Student: The target site has a conspicuous arginine, set in a helix with a phenylalanine, a leucine and a second arginine. It belongs to a winged helix DNA-binding domain-containing protein from Alphaproteobacteria, and the binder is a nanobody.

The target sequence is MVSDMTEEQPDRIIHQPVRTRIMAALFPLDPGAMLEFRDLKILTGASDGNLGGHITALEKARYIEVIKDFKAKRPRTRLMLSAEGRKAFDAYRTFLRALLDDGG

The starting nanobody is DVQLQESGGGLVQAGGSLRLSCAASGSLSSFLYLGWWRQAPGKEREFVARILGLKKPELADSVKGRFTISIDSAENTLALQMNRLKPEDTAVYYCFASGIFPYWGQGTQVTVSS

Predicted complex (target, then binder):
Amino acid sequence: MVSDMTEEQPDRIIHQPVRTRIMAALFPLDPGAMLEFRDLKILTGASDGNLGGHITALEKARYIEVIKDFKAKRPRTRLMLSAEGRKAFDAYRTFLRALLDDGG
Amino acid sequence: DVQLQESGGGLVQAGGSLRLSCAASGSLSSFLYLGWWRQAPGKEREFVARILGLKKPELADSVKGRFTISIDSAENTLALQMNRLKPEDTAVYYCFASGIFPYWGQGTQVTVSS
């Protein structure tokens, strides 16, 4: 059915190179586990401003939660995957897997 | 796709050491996470150690101070140095590499006798 193919579009919020990497970095962690902003810089290679903008987009979509606090009197920003974000990324990966497996 | 192959497992007495290696068919630098998980008979697979972005090692509390994870860039292999082994470390050890998708090796048996 043609309608099934058109309804399998990739998640527009996730389908961006940096945002995909943020989601991929968080997905294998246990529920409630967090990554620091500086770890995401390592994993994505993005600049502070670019990474911050993508984090904001994911937070606005409710796919991640951002926790700002202090460690040893220094500001610390940590991120965790929300339940909604986990479902969305799982669906995104299913979409990508279907495309890759068709190449058989 | 990506293929991972573990080596270096075996039988060792408690207090001994083993070094596991994991060879990959693709560049290890392309992954977000590289690591080791293990599974003892009748138990769920559990995290042992990983490296974030080739730079930041993280180890499970049960192996901190005894195990070291590293990458040999020249050989494109991930290694797990296991020292002061205990019978509780007996398990099949799996190499793990993840980006958008996870990839697992076939596993290598580590048996620690008392």

How does it sit on the target?

Tutor: Every structure and every conclusion about binding here is computed, not measured. Numbering runs sequentially along each chain, with no antibody scheme. The arginine is the target's Arg93, which lies against Ile100 and Phe101 of the nanobody's CDR3. CDR1 meets the target around Ala24, Ala25 and Pro28, and CDR2 meets Asp39 and Ile42. Each variant is compared with the reference, the best design so far.

Student: What happens to the nanobody with Tyr33→Leu, Gly53→Phe and Phe101→His?

Tutor: Predicted binding is greatly reduced, and no reliable pose emerges. In the reference, Tyr33 hydrogen-bonds to the backbone of the target's Ala25, Gly53 grazes its Ile42 and Leu43, and Phe101 rests on its Arg93, Leu96, Arg97 and Leu100. Crowding at 53 or a smaller, polar ring at 101 could matter, but the substitutions cannot be separated.

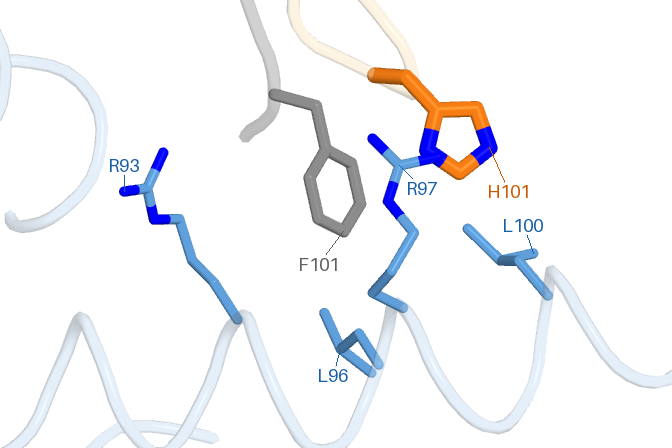
Phe101→His, laid onto the earlier pose beside target Arg93, Leu96, Arg97 and Leu100, with the old side chain gray, the new one orange and target residues blue. Only one of the repeated predictions is pictured each time, with dashes for its possible hydrogen bonds; the discussion ignores those that don't recur across predictions.

Student: And Pro102→Glu, in CDR3?

Tutor: The modelled interface improves. Proline hardly reaches the target's Arg93, whereas glutamate forms a salt bridge with it and lies against Phe27 and Pro28. Its carboxylate probably supplies a complementary charge while its carbon stem covers nonpolar surface. This variant becomes the reference.

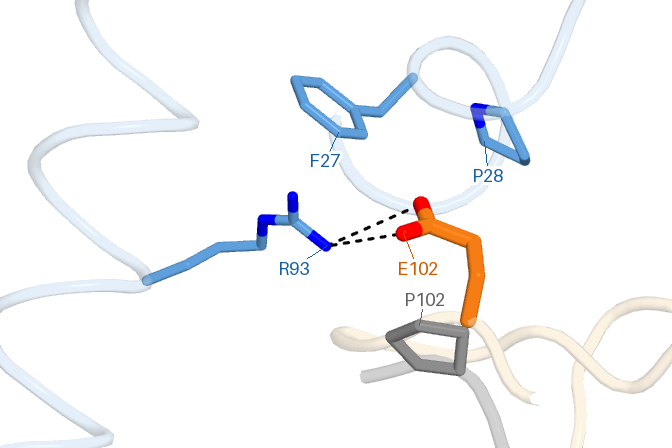
Pro102→Glu with target Phe27, Pro28 and Arg93.

Student: What about Ser98→Tyr, Gly99→Leu and Phe101→Tyr, all in CDR3?

Tutor: Predicted affinity falls. Tyr98 adds a hydrogen bond to the backbone of the target's Ala24, Tyr101 bonds to the backbone of Arg93 and Arg97, and Leu99 only brushes Ala24. However, the binder's Ile100 loses the target's Thr20 and Leu96. The new bonds may not repay that lost packing.

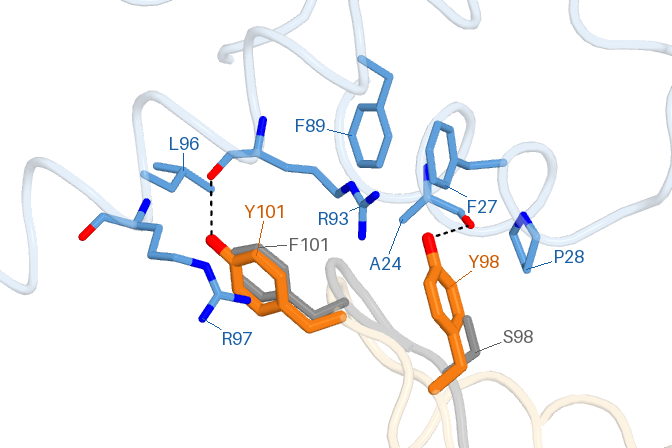
Phe101→Tyr and Ser98→Tyr with target Ala24, Pro28, Arg93 and Arg97.

Student: How does Tyr33→Asn fare in CDR1?

Tutor: It is expected to be a weaker binder. Tyrosine covers the target's Ala25 and Pro28, but asparagine scarcely meets them and loses the backbone hydrogen bond. The binder's Leu52 also leaves Asp39. A small polar side chain seems poorly suited to this nonpolar patch.

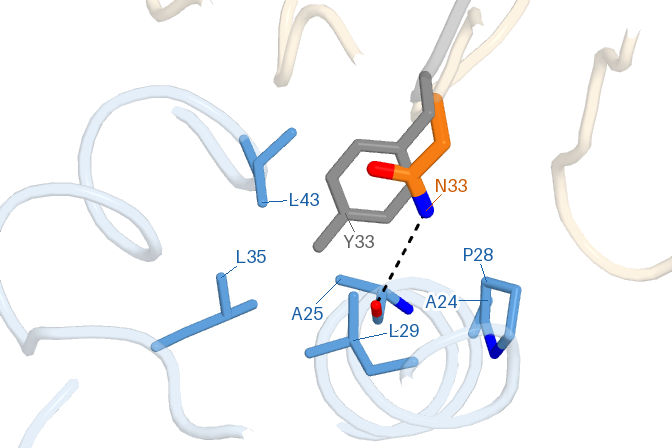
Tyr33→Asn with target Ala24, Ala25 and Pro28.

Student: Suppose we take Phe101→Val.

Tutor: Predicted affinity falls sharply. The phenyl ring spans the target's Arg93 and Arg97, while valine keeps only Arg97. Arginine offers a long carbon stem and a flat charged end, which a broad ring probably covers better than a short, branched side chain.

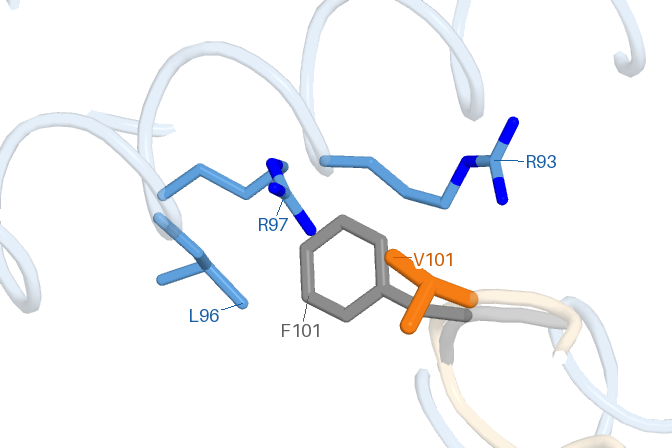
Phe101→Val with target Arg93, Leu96 and Arg97.

Student: What of Leu32→Tyr, Gly53→Thr and Ser98→Gly, one in each CDR?

Tutor: The modelled interface deteriorates badly. Tyr32 adds the target's Arg21 and Thr53 settles against Leu43, but Gly98 gives up Pro28. The binder's Tyr33 also loses its packing and hydrogen bond at Ala25. The loops may be displaced, though no single substitution can be blamed.

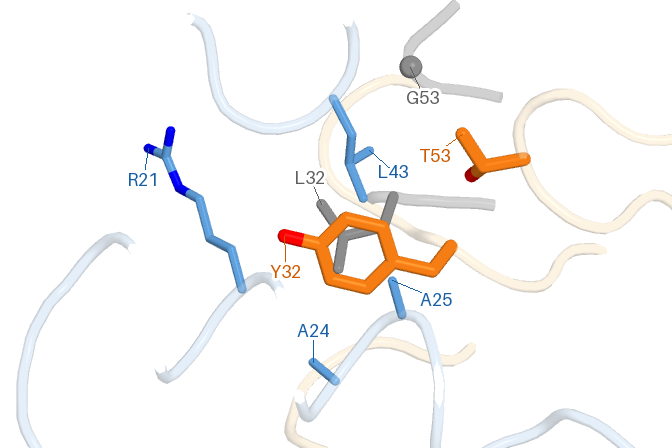
Leu32→Tyr and Gly53→Thr with target Arg21, Ala24, Ala25 and Leu43.

Student: And Leu32→Trp alone?

Tutor: This variant is predicted to bind more weakly. Leucine fits against the target's Ala24, Ala25 and Leu43; tryptophan reaches Arg21 but loses Ala25. Both are hydrophobic, so shape is the likelier explanation.

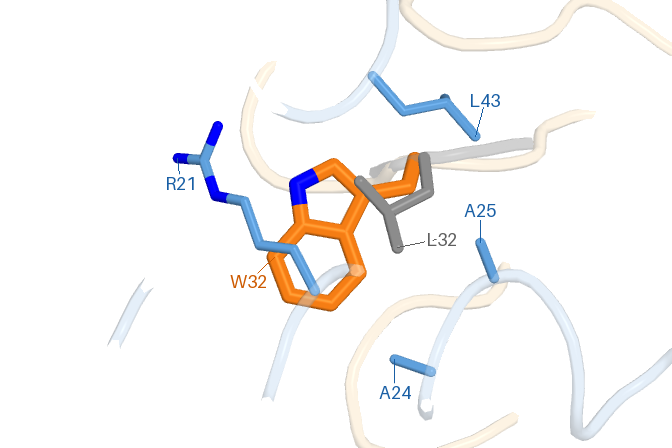
Leu32→Trp with target Arg21, Ala24, Ala25 and Leu43.

Student: What comes of Leu52→Ile and Lys55→Gly in CDR2, with Ile100→Leu in CDR3?

Tutor: Predicted binding is much reduced. Residue 52 moves from the target's Asp39 and Leu43 to Leu29, Gly55 loses Ile42, and residue 100 trades Thr20 for Phe89. CDR1 also slips from Ala25 and Leu43. The disturbance is too widespread to assign to one substitution.

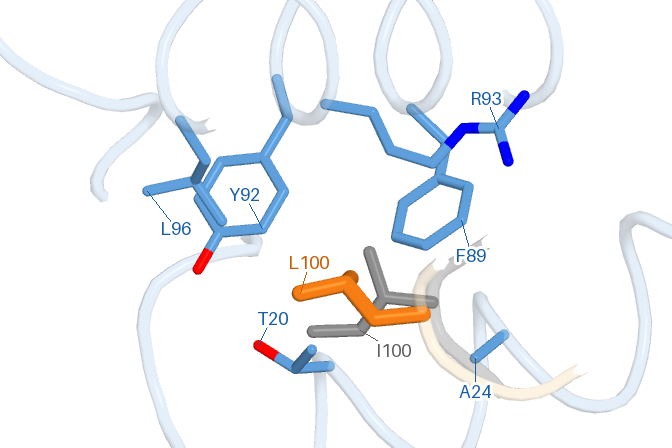
Ile100→Leu with target Thr20, Phe89, Arg93 and Leu96.

Student: What does Ser98→Tyr do by itself?

Tutor: Predicted binding is essentially unchanged, so the reference stays. Tyrosine keeps serine's contact with the target's Pro28 and adds packing and a backbone hydrogen bond at Ala24, with no evident benefit. The earlier loss with three CDR3 substitutions therefore probably involves Leu99, Tyr101 or the combination.

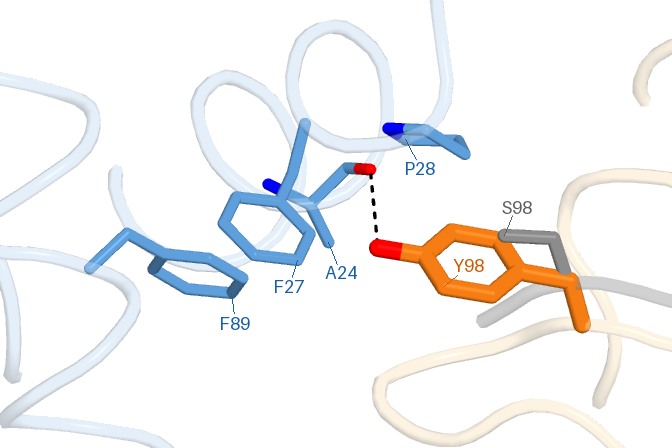
Ser98→Tyr with target Ala24, Phe27 and Pro28.

Student: The binder's Glu58, in CDR2, lies near the target's Asp39. What about Glu58→Leu?

Tutor: Predicted affinity holds about level. Leucine removes the pairing of like charges but makes no lasting contact of its own. Any repulsion there seems to cost little, perhaps because water screens it.

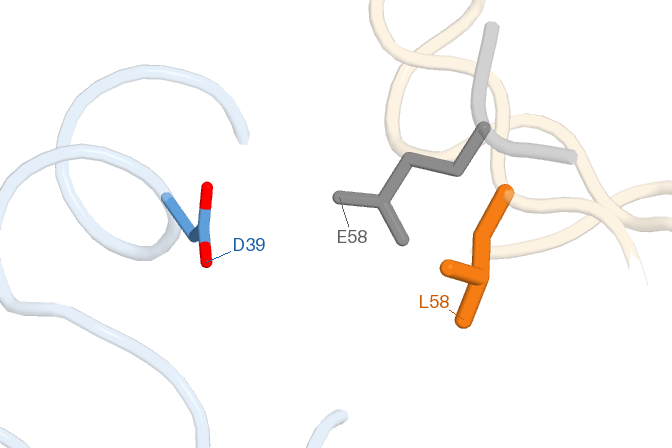
Glu58→Leu with target Asp39.

Student: And Phe101→Gly?

Tutor: It is expected to be a far weaker binder. Without a side chain, the position loses the target's Arg97 and hardly meets Arg93. The binder's Lys56 also ends up near the target's Arg38, another positive charge. As with valine, the missing ring is the likely cause.

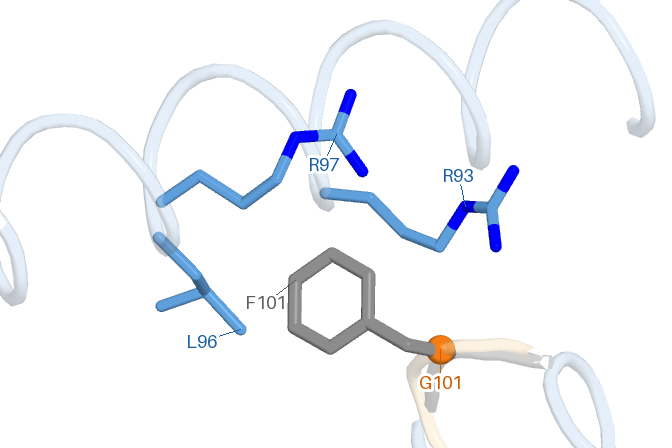
Phe101→Gly with target Arg93, Leu96 and Arg97.

Student: How about Tyr33→Leu, Leu52→Val and Phe101→Trp?

Tutor: Predicted binding is improved, and all three pass into the new reference. Trp101 adds the target's Leu96 to the two arginines, and the binder's framework Trp37 gains contact with Asp30. Meanwhile Leu33 loses tyrosine's hydrogen bond and only skims Ala25 and Pro28, and Val52 keeps Leu43 but loses Asp39. Credit goes to the set, which shows that the hydrogen bond is dispensable in this setting.

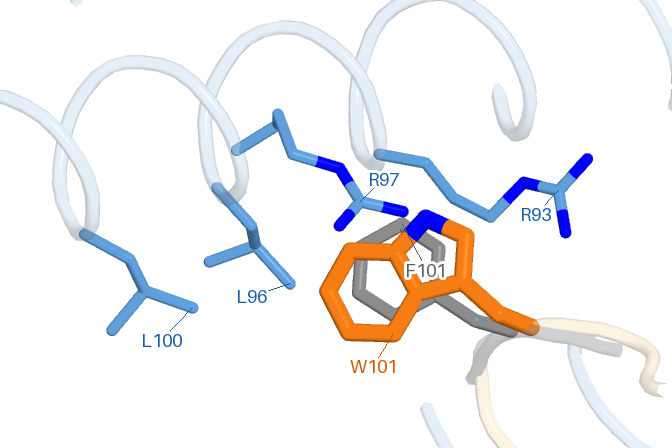
Phe101→Trp with target Arg93, Leu96 and Arg97.

Student: What happens with Glu102→Arg?

Tutor: Predicted affinity drops steeply, and the variant has no dependable pose. Glutamate pairs with the target's Arg93, so arginine would replace an attraction with a likely repulsion. Together with the proline comparison, this suggests that negative charge matters here.

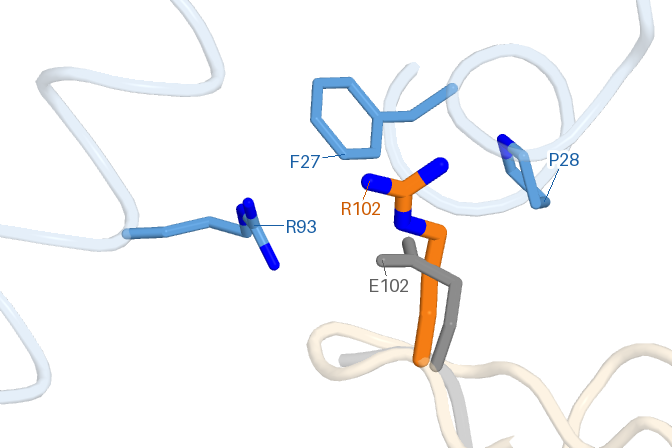
Glu102→Arg with target Phe27, Pro28 and Arg93.

Student: And another charge reversal, Lys55→Glu?

Tutor: Predicted binding stays much the same. Both side chains lie against the target's Ile42. That contact presumably uses their carbon stems, leaving the sign of the charge unimportant.

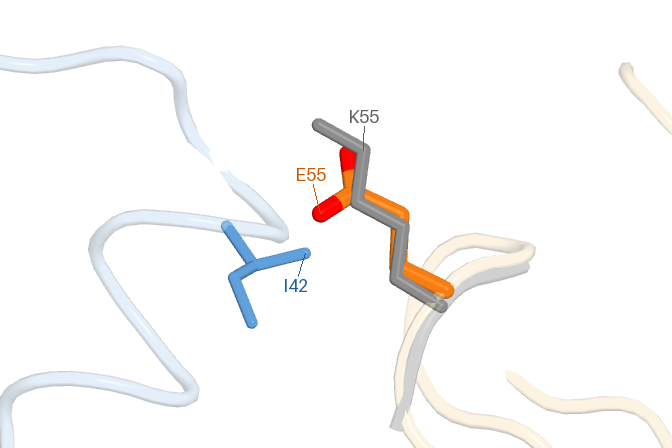
Lys55→Glu with target Ile42.

Student: What about Gly53→Asp, also in CDR2?

Tutor: The modelled interface deteriorates severely, with no trustworthy pose. Glycine sits just off the target's Ile42 and Leu43, where a carboxylate would face hydrophobic surface. The phenylalanine and threonine variants also fare badly, albeit with other substitutions, so the position may need glycine's small size or backbone freedom.

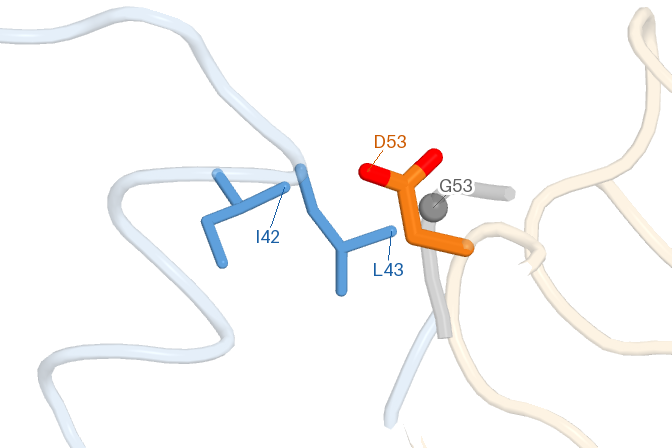
Gly53→Asp with target Ile42 and Leu43.

Student: How do Leu32→Phe, Gly99→Ser and Ile100→Leu fare together?

Tutor: The variant is predicted to bind far more weakly. Phe32 loses the target's Ala25, as tryptophan does, while Ser99 still only grazes Ala24. Leu100 gains Phe89 but loses Thr20 and Leu96, and the binder's Trp101 leaves Leu96 too. Both variants with Leu100 give up Thr20, hinting that isoleucine's branching fits better, though neither isolates it.

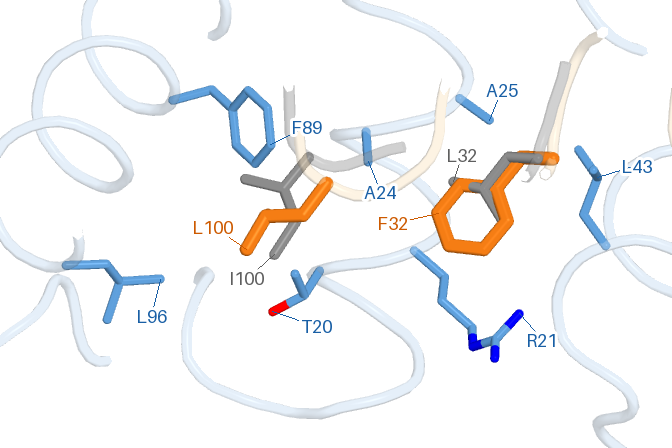
Ile100→Leu and Leu32→Phe with target Thr20, Ala25, Phe89 and Leu96.

Student: And Val52→Ile?

Tutor: Predicted affinity rises. Valine rests on the target's Leu43, and isoleucine, one carbon larger, also reaches Asp39. It probably fills a small gap along that helix. This becomes the reference, so Ile52 need not be the culprit in the earlier variant that contains it.

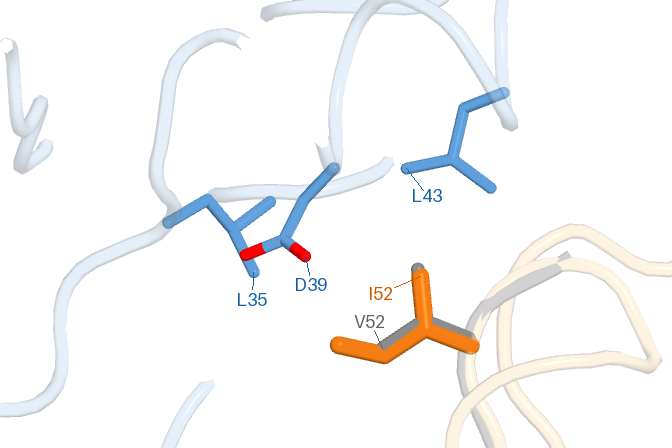
Val52→Ile with target Leu35, Asp39 and Leu43.

Student: What does Trp101→Phe do?

Tutor: Predicted binding is about unchanged, and tryptophan stays. Phenylalanine loses the target's Leu96 but still spans Arg93 and Arg97. Either ring seems sufficient, which cautions against crediting tryptophan for the gain when it arrives with Leu33 and Val52.

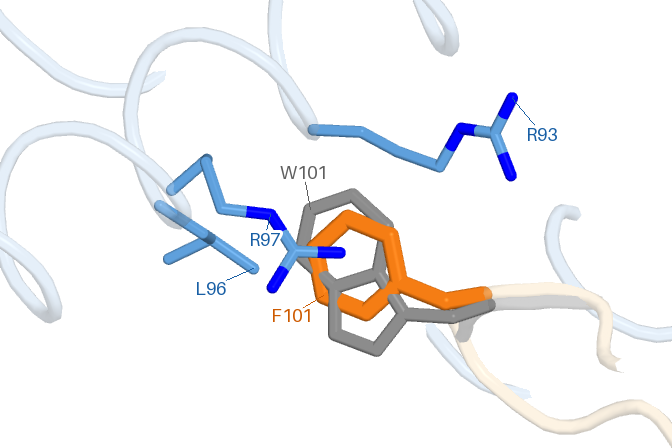
Trp101→Phe with target Arg93, Leu96 and Arg97.

Student: What about Leu32→Ile, Lys56→Ile and Trp101→Phe?

Tutor: Predicted binding is heavily reduced. Ile32 loses the target's Ala24, and Ile56 touches Asp39 and Ile42 but cannot form lysine's salt bridge with Asp39. The binder's Glu102 also loses its bridge to Arg93, and Ile52 leaves Asp39. Phe101 keeps tryptophan's contacts and is neutral alone, so suspicion falls on the other two substitutions.

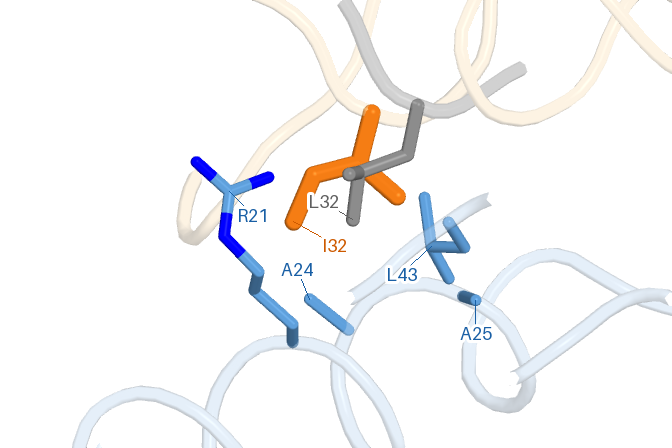
Leu32→Ile with target Arg21, Ala24, Ala25 and Leu43.

Student: Which design is best overall?

Tutor: The Val52→Ile variant. Relative to the start, it carries Tyr33→Leu, Leu52→Ile, Phe101→Trp and Pro102→Glu. It is expected to be a much stronger binder, and its interface is modelled with confidence.

Its sequence is DVQLQESGGGLVQAGGSLRLSCAASGSLSSFLLLGWWRQAPGKEREFVARIIGLKKPELADSVKGRFTISIDSAENTLALQMNRLKPEDTAVYYCFASGIWEYWGQGTQVTVSS

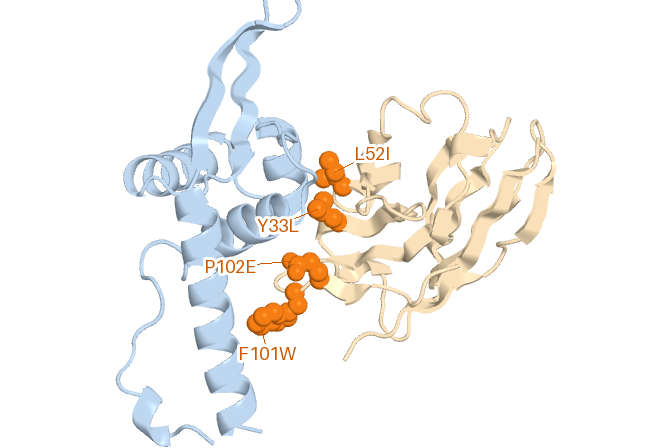
The final complex, with the target pale blue, the binder pale orange and side chains that differ from the start as orange spheres.

Student: So what does this target want from a binder?

Tutor: The predictions favor a CDR3 built around the target's Arg93: glutamate at 102 for the salt bridge, phenylalanine or tryptophan at 101 to span Arg93 and Arg97, and probably isoleucine at 100 against Thr20 and Leu96.

Elsewhere they favor leucine at 32 against the target's Ala24, Ala25 and Leu43, isoleucine over valine at 52, and glycine at 53. The best design also pairs its Lys56 with the target's Asp39 and its Arg50 with Asp30, though neither bridge is tested alone. Positions 55, 58 and 98 tolerate the single substitutions tried.

They disfavor positive charge at 102, small side chains at 101, aspartate at 53, asparagine at 33 and bulky rings at 32. Added hydrogen bonds or bulk bring no assured gain in predicted binding, especially when neighboring residues lose their packing.